# Supplementary Note: Side-chain substitutions in a minibinder against an MBL fold metallo-hydrolase

## The site and the starting design

The target is an MBL fold metallo-hydrolase from Bacteroidota, possibly one domain of a longer protein. The site combines three demands. An exposed β-strand offers backbone hydrogen-bonding groups that a partner strand can pair with. Around it lie greasy side chains that favor close, nonpolar cover, and between them sit lysines that reward negative charge and penalize positive charge. A binder has to meet all three at once. Both the structures and the binding effects described here are computed, not measured, and may be wrong.

Target sequence: MKTVAKDVYHIPLMPRNGINCYIIEGVLIDSGIRSSYKKIAKNVTDVPIHLHALTHAHADHQGCSNEICSQFKVPLYCHEKEVARAESGLATKDYPASQGMIAKFQQKHWAGKGQEVSKHLKKMITLKVLEYLKPQDMLMVISHFLEKKMVC

Starting minibinder, 83 residues: SILREAERVTIRLLRKFSRIIRRFFEGKIAFIEITYMDDEMTVTIILDARRGTARIIIEYGNRTRIFTYDLTNPRVMRAILNA

Co-folded model of the target and the binder:
């Protein structure tokens, strides 16, 4: 778990920021895949939450929502457009037919149980933040900005 | 209009997340994406250090408007930080 700012924490769940969730002002945003539970639960123990919310109810976002809500006794909120997917757990039903094999794999291995949505939001603000993966990546990006801005 | 309301939403988001946005310009954060959604529109603000761009994406009805800004321009950086 990485502290991004006061009360903003990034929990990377796969290498190279492939899957992510966040704790923002006591709200767990997303829950990764089914196998993400141990990592998320450890971080939620360290930084307590009072609410769980989903940006999307796809297989790589909802994997642990049922277990998190049950274990930590927190409600789930999401946008009204996501409620049916979140409650059914059919996290890949909207995938295009051309992705049928990916959809079957993700539904079988990544998607968790559906979870009752306690509040259907009409408005939602979400945040995604990525840190630099390596220190040299940070130096390279800073040099690029400084090189373009070397006027003084 | 929807575009005026999207502008107001954009300013509110820049103010709300100002602490995180400062960390981006300090070189501590590589990427920020802020998304606002309601029943009329979606406003997405993207700050991307690798590309050196800020993008504001406004979706309403079946339309999408994209505004791209060069973050190496100090006027753009100051406008974002002082929103």
């Amino acid at each position: 778990m990485k502290t991004v700012a006061k009360d903003v924490y990034h929990i990377p769940l796969m290498p190279r920021n492939g899957i992510n969730c966040y704790i923002i002002e006591g709200v767990l945003i997303d829950s990764g895949i089914r196998s993400s539970y141990k990592k998320i639960a450890k971080n939620v123990t360290d930084v307590p939450i009072h609410l769980h919310a989903l940006t999307h109810a796809h297989a790589d976002h909802q994997g642990c929502s049922n277990e998190i809500c049950s274990q930590f006794k927190v409600p789930l909120y999401c946008h009204e457009k996501e409620v049916a997917r979140a409650e059914s757990g059919l996290a890949t039903k909207d995938y295009p037919a051309s992705q049928g094999m990916i959809a079957k794999f993700q539904q079988k291995h990544w998607a968790g149980k559906g979870q009752e949505v306690s509040k259907h939001l009409k408005k939602m603000i979400t945040l995604k933040v990525l840190e630099y993966l390596k220190p040299q990546d940070m130096l390279m990006v800073i040099s690029h900005f400084l090189e373009k801005k070397m006027v003084c | 209009s929807i575009l005026r309301e999207a502008e107001r939403v954009t300013i509110r988001l820049l103010r709300k997340f100002s602490r995180i946005i400062r960390r981006f310009f300090e070189g501590k954060i590589a990427f920020i994406e802020i998304t606002y959604m309601d029943d009329e529109m979606t406003v997405t603000i993207i700050l991307d250090a690798r590309r050196g761009t800020a993008r504001i994406i406004i979706e309403y009805g079946n339309r999408t408007r994209i505004f791209t800004y060069d973050l190496t321009n100090p006027r753009v950086m100051r406008a974002i930080l002082n929103a």

In the starting model, the binder's first strand runs alongside the target strand that spans Met124 to Leu130. Binder residues Ala30 and Phe31 pair through their backbones with target Leu130, Glu33 with Lys128, Thr35 with Thr126, and Met37 with Met124. The binder's first helix lays Leu13, Lys16 and Phe17 over target Ile125, with Phe17 also reaching Leu127. Further along that helix, Ile20 covers target Val8, and the Arg23 side chain hydrogen-bonds to the backbone of Val4. Binder Thr72, in a loop, rests against Phe145 and Lys148 of a target helix. Below, "the parent" is the best design so far, and each new design is compared with it.

## K16L/R23E

The first design joins two helix substitutions, K16L and R23E, and is expected to be a much weaker binder than the parent, which is kept. In the parent, binder Lys16 lies against target Ile125, while Arg23 holds the backbone of Val4 and touches Ala5. The variant has no reliable modelled placement, so its own contacts cannot be read. Reversing the charge at position 23 probably forfeits the arginine's hydrogen bond, though the share due to K16L is unknown.

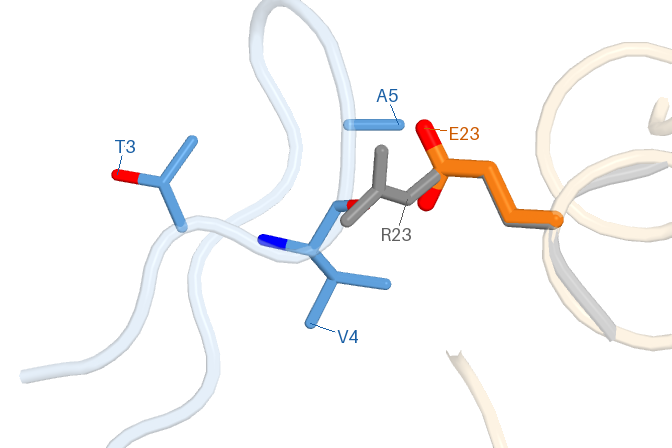
R23E laid onto the parent's pose near target Thr3, Val4 and Ala5, with the old side chain gray, the new one orange and target residues blue. Each close-up shows one of several predicted models, with close polar atoms joined by dashes; the description keeps to bonds found in a majority of the models.

## K28R/E33F

K28R, in the loop before the first strand, is combined with E33F within that strand. The pair is predicted to impair binding severely, and the parent stays. Lys28 only grazes target Tyr132, whereas Glu33 pairs through its backbone with Lys128. No dependable pose emerges for the variant. Phenylalanine removes a negative charge close to a target lysine, which may contribute to the loss.

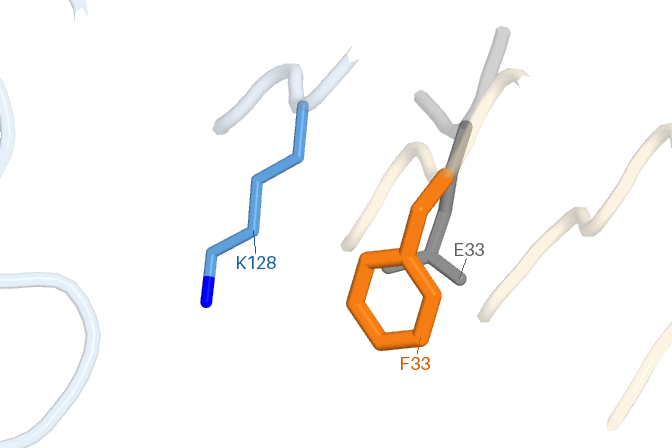
E33F beside target Lys128.

## F17Y/I29V

Here F17Y on the helix accompanies I29V in the loop leading into the strand. Binding is predicted to diminish greatly, so the parent is unchanged. Phe17 covers target Ile125 and Leu127, and Ile29 sits against Val4 and Val129; neither set of contacts can be confirmed in the variant, whose placement is uncertain. Tyrosine brings a polar hydroxyl to a greasy patch and valine is smaller than isoleucine, so either change could be costly.

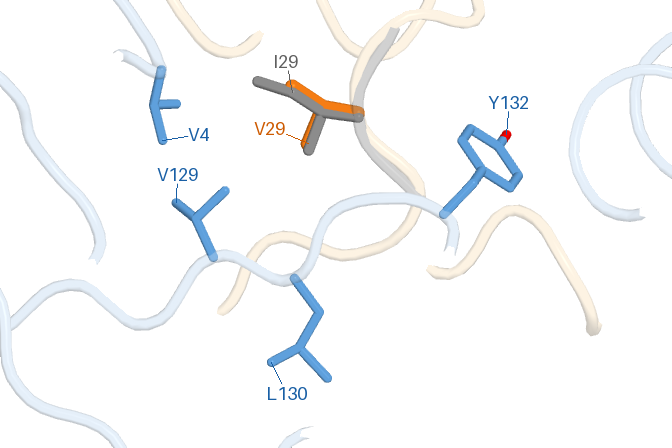
I29V laid onto the parent's pose, near target Val4, Val129, Leu130 and Tyr132.

## I29L/P74Q

With I29L in the loop and P74Q on the second helix, predicted binding is essentially unchanged, and the parent is retained. Leu29 touches the same target residues as Ile29 did, Val4 and Val129. Pro74 has no lasting contact with the target, and Gln74 only brushes Lys148 and Lys149. Leucine and isoleucine are similar in size and greasiness, which fits the even result.

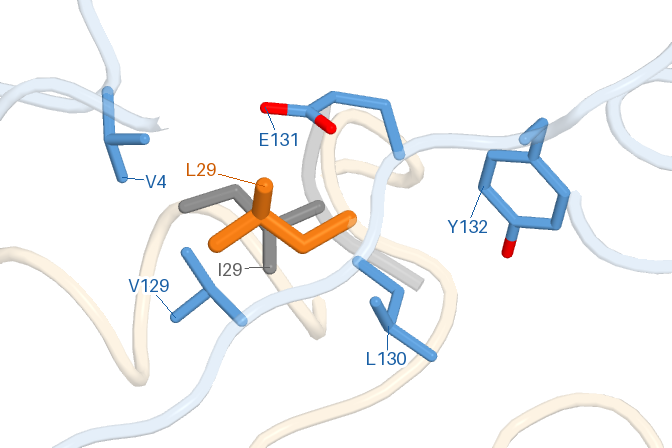
I29L near target Val4, Val129, Leu130, Glu131 and Tyr132.

## G27L/E33Y/I34Q

Three substitutions come together: G27L in the loop, then E33Y and I34Q in the strand. The design is expected to be a far weaker binder and is not carried forward. In the parent, Gly27 lightly touches target Tyr132, Met138 and Ile142, Glu33 pairs by backbone with Lys128, and Ile34 skims Ile125, Thr126 and Leu127. The model cannot place the variant with confidence. As with phenylalanine, tyrosine at 33 gives up the negative charge near Lys128, but the three effects cannot be separated.

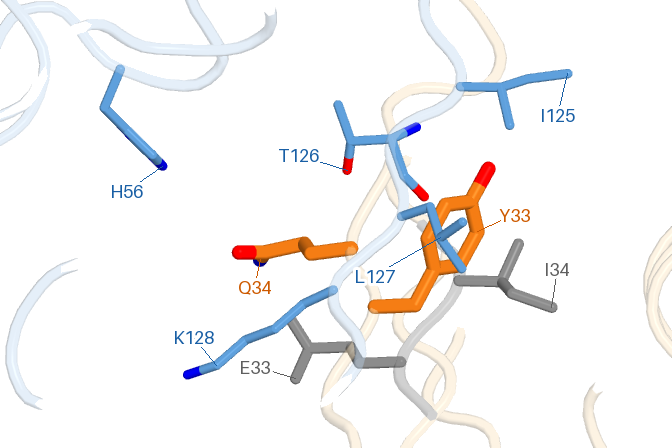
E33Y and I34Q laid onto the parent's pose, near target His56, Ile125, Thr126, Leu127 and Lys128.

## K28R/I34M/L71I

K28R returns, now with I34M in the strand and L71I in the loop before the second helix. This design is predicted to improve binding, and it becomes the new parent. The clearest change is at position 71, where Leu71 had only grazed target Phe145 and Ile71 now rests firmly against it. Arg28 lightly meets Glu131 as well as Tyr132, and Met34 keeps faint contact with Thr126 and Leu127. The better greasy cover of Phe145 may help, but the gain belongs to the three together.

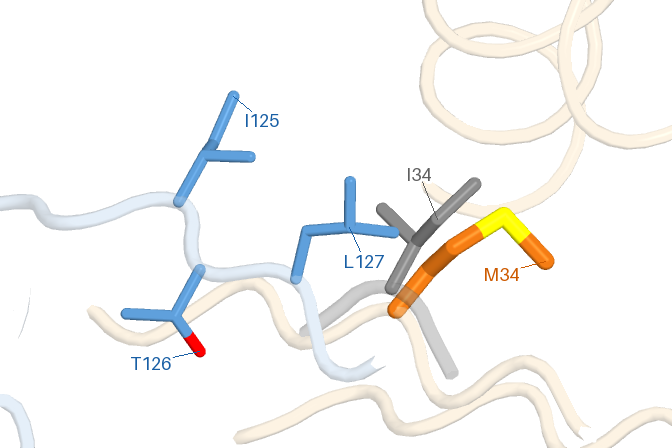
I34M near target Ile125, Thr126 and Leu127.

## A30W/T35M

Both substitutions fall in the pairing strand: A30W and T35M. Together they are predicted to impair binding by a large margin, leaving the parent in place. Ala30 pairs by backbone with target Leu130 and touches Tyr132, while Thr35 pairs with Thr126. Neither contact can be traced in the variant, which lacks a trustworthy pose. Both new side chains are much larger and may disturb the close fit of the two strands.

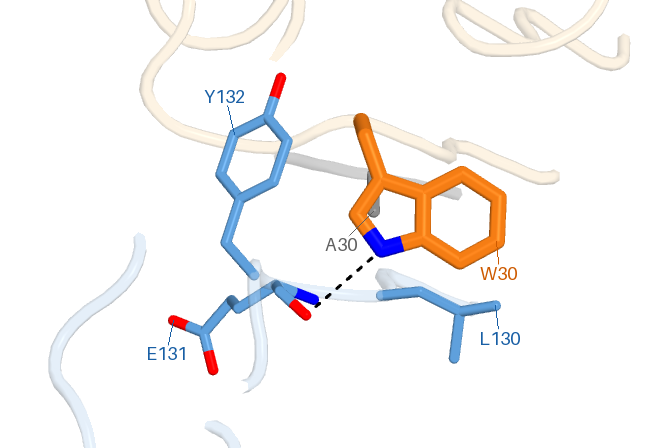
A30W near target Leu130, Glu131 and Tyr132.

## K16Q/A30V/T72S

K16Q on the helix, A30V in the strand and T72S in the loop make a design expected to bind much more weakly than the parent, which stands. The parent contacts at stake are Lys16 on target Ile125, Ala30 with Leu130 and Tyr132, and Thr72 on Phe145 and Lys148. The variant's position is too uncertain to show which survive. Valine is bulkier than alanine at a tightly packed strand position, a possible cause among three.

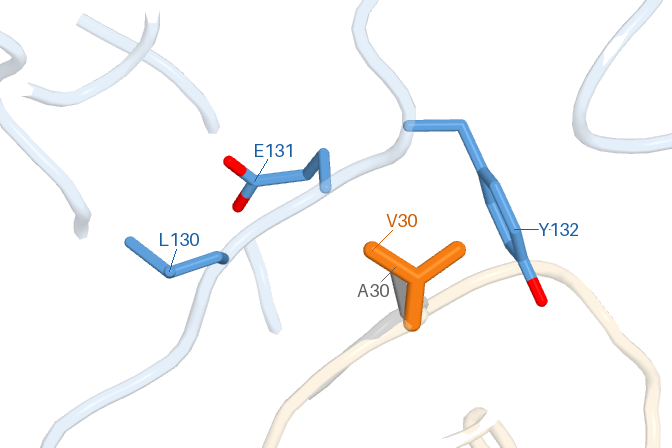
A30V laid onto the parent's pose, near target Leu130, Glu131 and Tyr132.

## K16R/M37T

Substituting K16R on the helix and M37T near the strand's end leaves predicted binding about level with the parent, which is kept. Arg16 exchanges the packing on target Ile125 for a salt bridge with Glu25. Thr37 preserves both of Met37's contacts, the packing on His79 and the backbone pairing with Met124. Arginine retains lysine's positive charge, which may be why the exchange at 16 is tolerated.

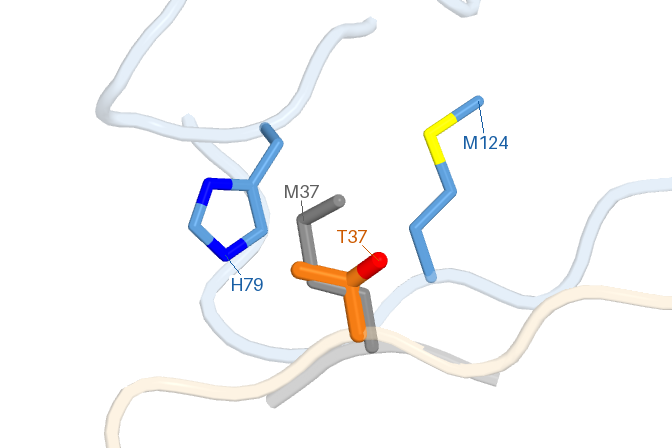
M37T near target His79 and Met124.

## I20L/G27F

I20L on the helix and G27F in the loop are predicted to boost binding, and this design becomes the parent. Leu20 moves its packing from target Val8 to Val4 and Leu127. At position 27, where glycine had only light contacts, Phe27 now lies against Val141, Ile142 and Phe145 on the target helix. A large aromatic ring in greasy surroundings plausibly adds nonpolar contact, although the pair does not reveal how much each substitution gives.

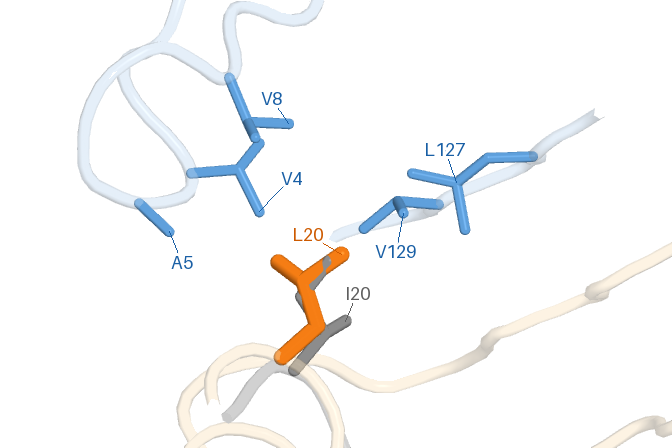
I20L near target Val4, Ala5, Val8, Leu127 and Val129.

## L13A/D38Q

L13A on the helix is paired with D38Q in the loop after the strand. The result is expected to be a much weaker binder, and the parent remains. Leu13 packs on target Ile125 and Asp38 sits against Lys123, but the variant has no settled pose in which to check either. Alanine removes most of a greasy side chain and glutamine removes a negative charge beside a lysine; either loss could matter.

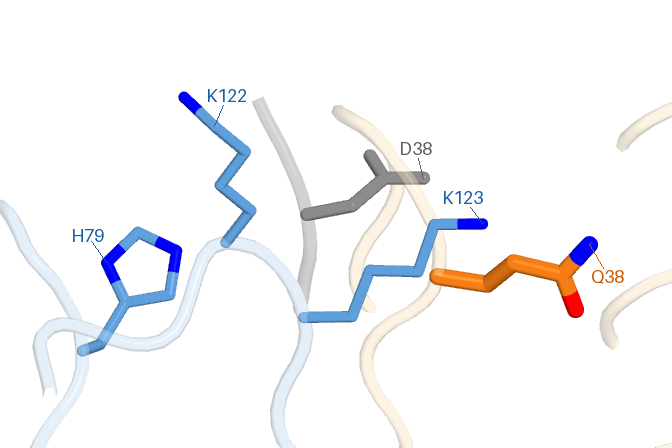
D38Q laid onto the parent's pose, near target His79, Lys122 and Lys123.

## F27L/I29F

The loop substitutions F27L and I29F together are predicted to diminish binding greatly, so the parent is kept. This time the contacts are readable. Leu27 still meets target Ile142 and Phe145 but loses Val141. Phe29 keeps Val4 and Val129, adds Glu131, and gains a backbone hydrogen bond to Tyr132. Elsewhere, binder Arg23 no longer packs on Val4, nor Met77 on Phe145. Leucine's smaller, nonaromatic side chain may cover the target helix less well, but these mixed changes do not fully explain so large a drop.

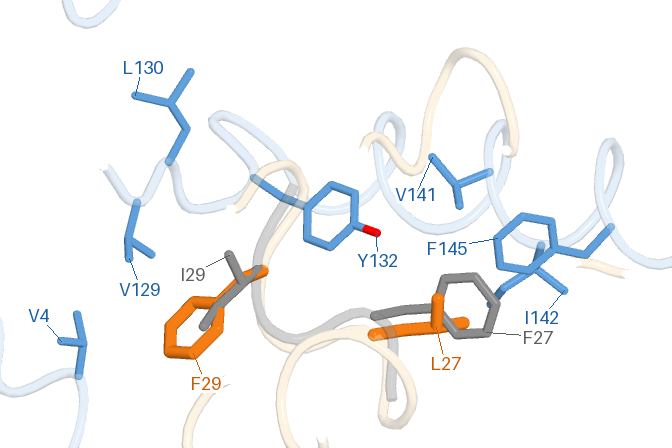
F27L and I29F near target Val4, Val129, Leu130, Tyr132, Val141, Ile142 and Phe145.

## I29Y/F31M/M37K

I29Y, F31M and M37K span the loop and the strand. The combination is predicted to impair binding heavily and is set aside in favor of the parent. Ile29 covers target Val4 and Val129, Phe31 packs on Lys128 and Leu130 while pairing with Leu130, and Met37 touches His79 and pairs with Met124. None of this can be verified in the poorly defined variant. Lysine adds positive charge near a lysine-bearing stretch of the target, one plausible problem of several.

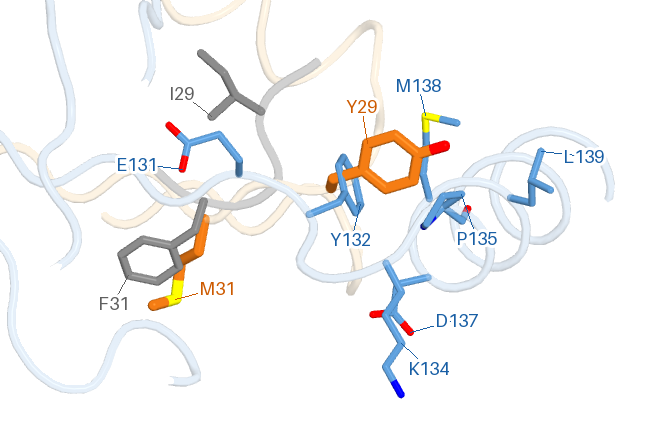
I29Y and F31M laid onto the parent's pose, near target Glu131, Tyr132, Lys134, Pro135, Asp137, Met138 and Leu139.

## L20F/F31L/T72W

This design carries L20F on the helix, F31L in the strand and T72W in the loop, and it is expected to be a far weaker binder than the parent, which persists. Leu20 packs on target Val4 and Leu127, Phe31 on Lys128 and Leu130, and Thr72 on Phe145 and Lys148. The model finds no convincing arrangement for the variant. Phenylalanine at 20 and tryptophan at 72 may be too large for their places, but the loss cannot be assigned.

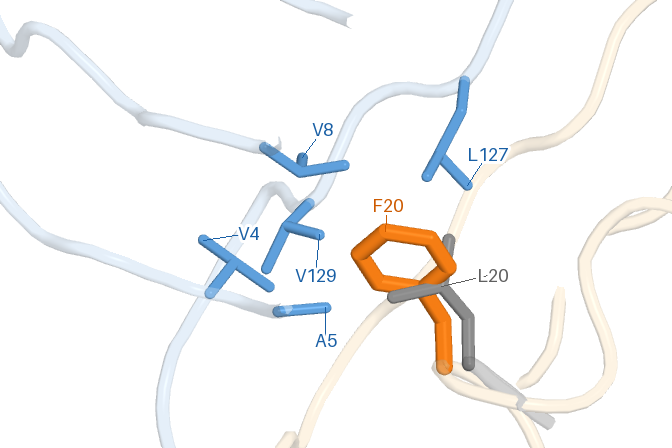
L20F near target Val4, Ala5, Val8, Leu127 and Val129.

## L20H/I32L

With L20H on the helix and I32L in the strand, binding is predicted to fall sharply; the parent is unchanged. Leu20's packing on target Val4 and Leu127 is no longer assured, since the variant's pose is unreliable. Ile32 had only slight contact with Leu127 and Lys128. Histidine is more polar than leucine and suits a greasy patch poorly, which makes it the likelier source of trouble, though not a proven one.

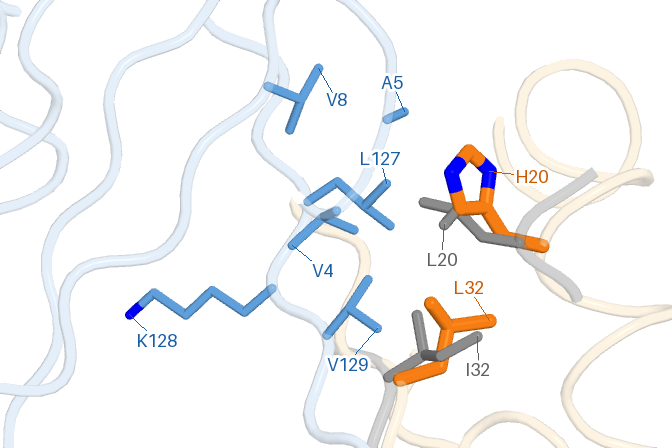
L20H and I32L near target Val4, Ala5, Val8, Leu127, Lys128 and Val129.

## A30G/A49E/I71V

A30G in the strand joins two loop substitutions, A49E and I71V. The design is expected to bind far less well, and the parent is retained. Ala30 pairs with target Leu130 and touches Tyr132, Ala49 brushes Tyr132, Val141 and Phe145, and Ile71 packs on Phe145. The variant cannot be placed securely. Glutamate would put a charge beside largely greasy target residues, a reasonable suspect, but the other two changes also trim packing.

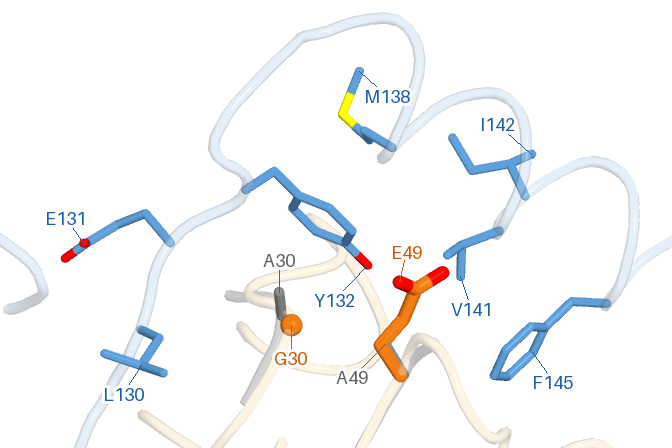
A30G and A49E laid onto the parent's pose, near target Leu130, Glu131, Tyr132, Met138, Val141, Ile142 and Phe145.

## T10V/F27G/T72S

T10V on the helix, F27G in the loop and T72S in the second loop give a design predicted to impair binding strongly, so the parent is not replaced. Thr10 has no steady contact with the target. Phe27, by contrast, packs on Val141, Ile142 and Phe145, and Thr72 on Phe145 and Lys148. The variant's pose is not dependable. Glycine has no side chain to replace the aromatic ring, which may account for much of the loss, with T72S a possible contributor.

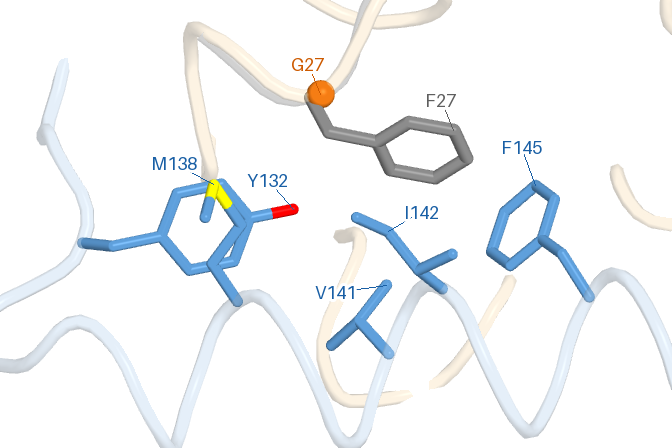
F27G laid onto the parent's pose, near target Tyr132, Met138, Val141, Ile142 and Phe145.

## The best design

The best design is the one formed by I20L/G27F on top of K28R/I34M/L71I. It is expected to be a far stronger binder than the starting design, and its modelled interface is well defined.

Final sequence: SILREAERVTIRLLRKFSRLIRRFFEFRIAFIEMTYMDDEMTVTIILDARRGTARIIIEYGNRTRIFTYDITNPRVMRAILNA

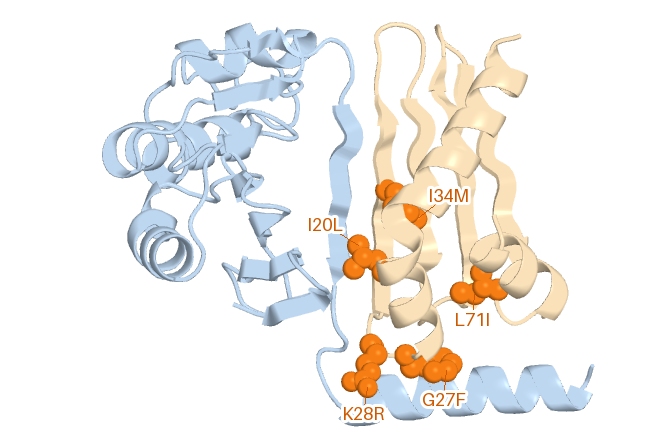
The whole final complex, with the target pale blue, the binder pale orange and the side chains that differ from the start shown as orange spheres.

## What this target wants from a binder

The predictions favor a binder strand that pairs with target residues Met124 to Leu130, flanked by greasy side chains on both sides. Within that strand, position 30 appears to want alanine: glycine, valine and tryptophan all occur in much weaker designs, though always with other changes. Phenylalanine is the safe choice at 31, since methionine and leucine fare badly in combination. Glutamate is favored at 33, opposite Lys128; both aromatic replacements accompany large losses, and K28R, present in one of them, also appears in an improved design. Position 37 accepts methionine or threonine, while lysine is doubtful.

On the helix, the predictions favor leucine at 13, phenylalanine at 17 and leucine at 20, all facing greasy target residues. Position 16 seems to prefer a positive charge, as arginine is tolerated while leucine and glutamine appear only in weakened designs. Arginine at 23 is worth keeping for its hydrogen bond to Val4.

In the loops, phenylalanine at 27 is the best-supported choice against the target helix, with leucine and glycine both linked to large losses. Isoleucine or leucine suits position 29, isoleucine position 71 and threonine position 72. Aspartate at 38, beside Lys123, is also best left alone.

The changes to avoid are polar or charged groups facing greasy patches, lost negative charge near the target's lysines, and bulk forced into the paired strand. Most of these lessons rest on substitutions made together, so single changes would be the natural way to test them.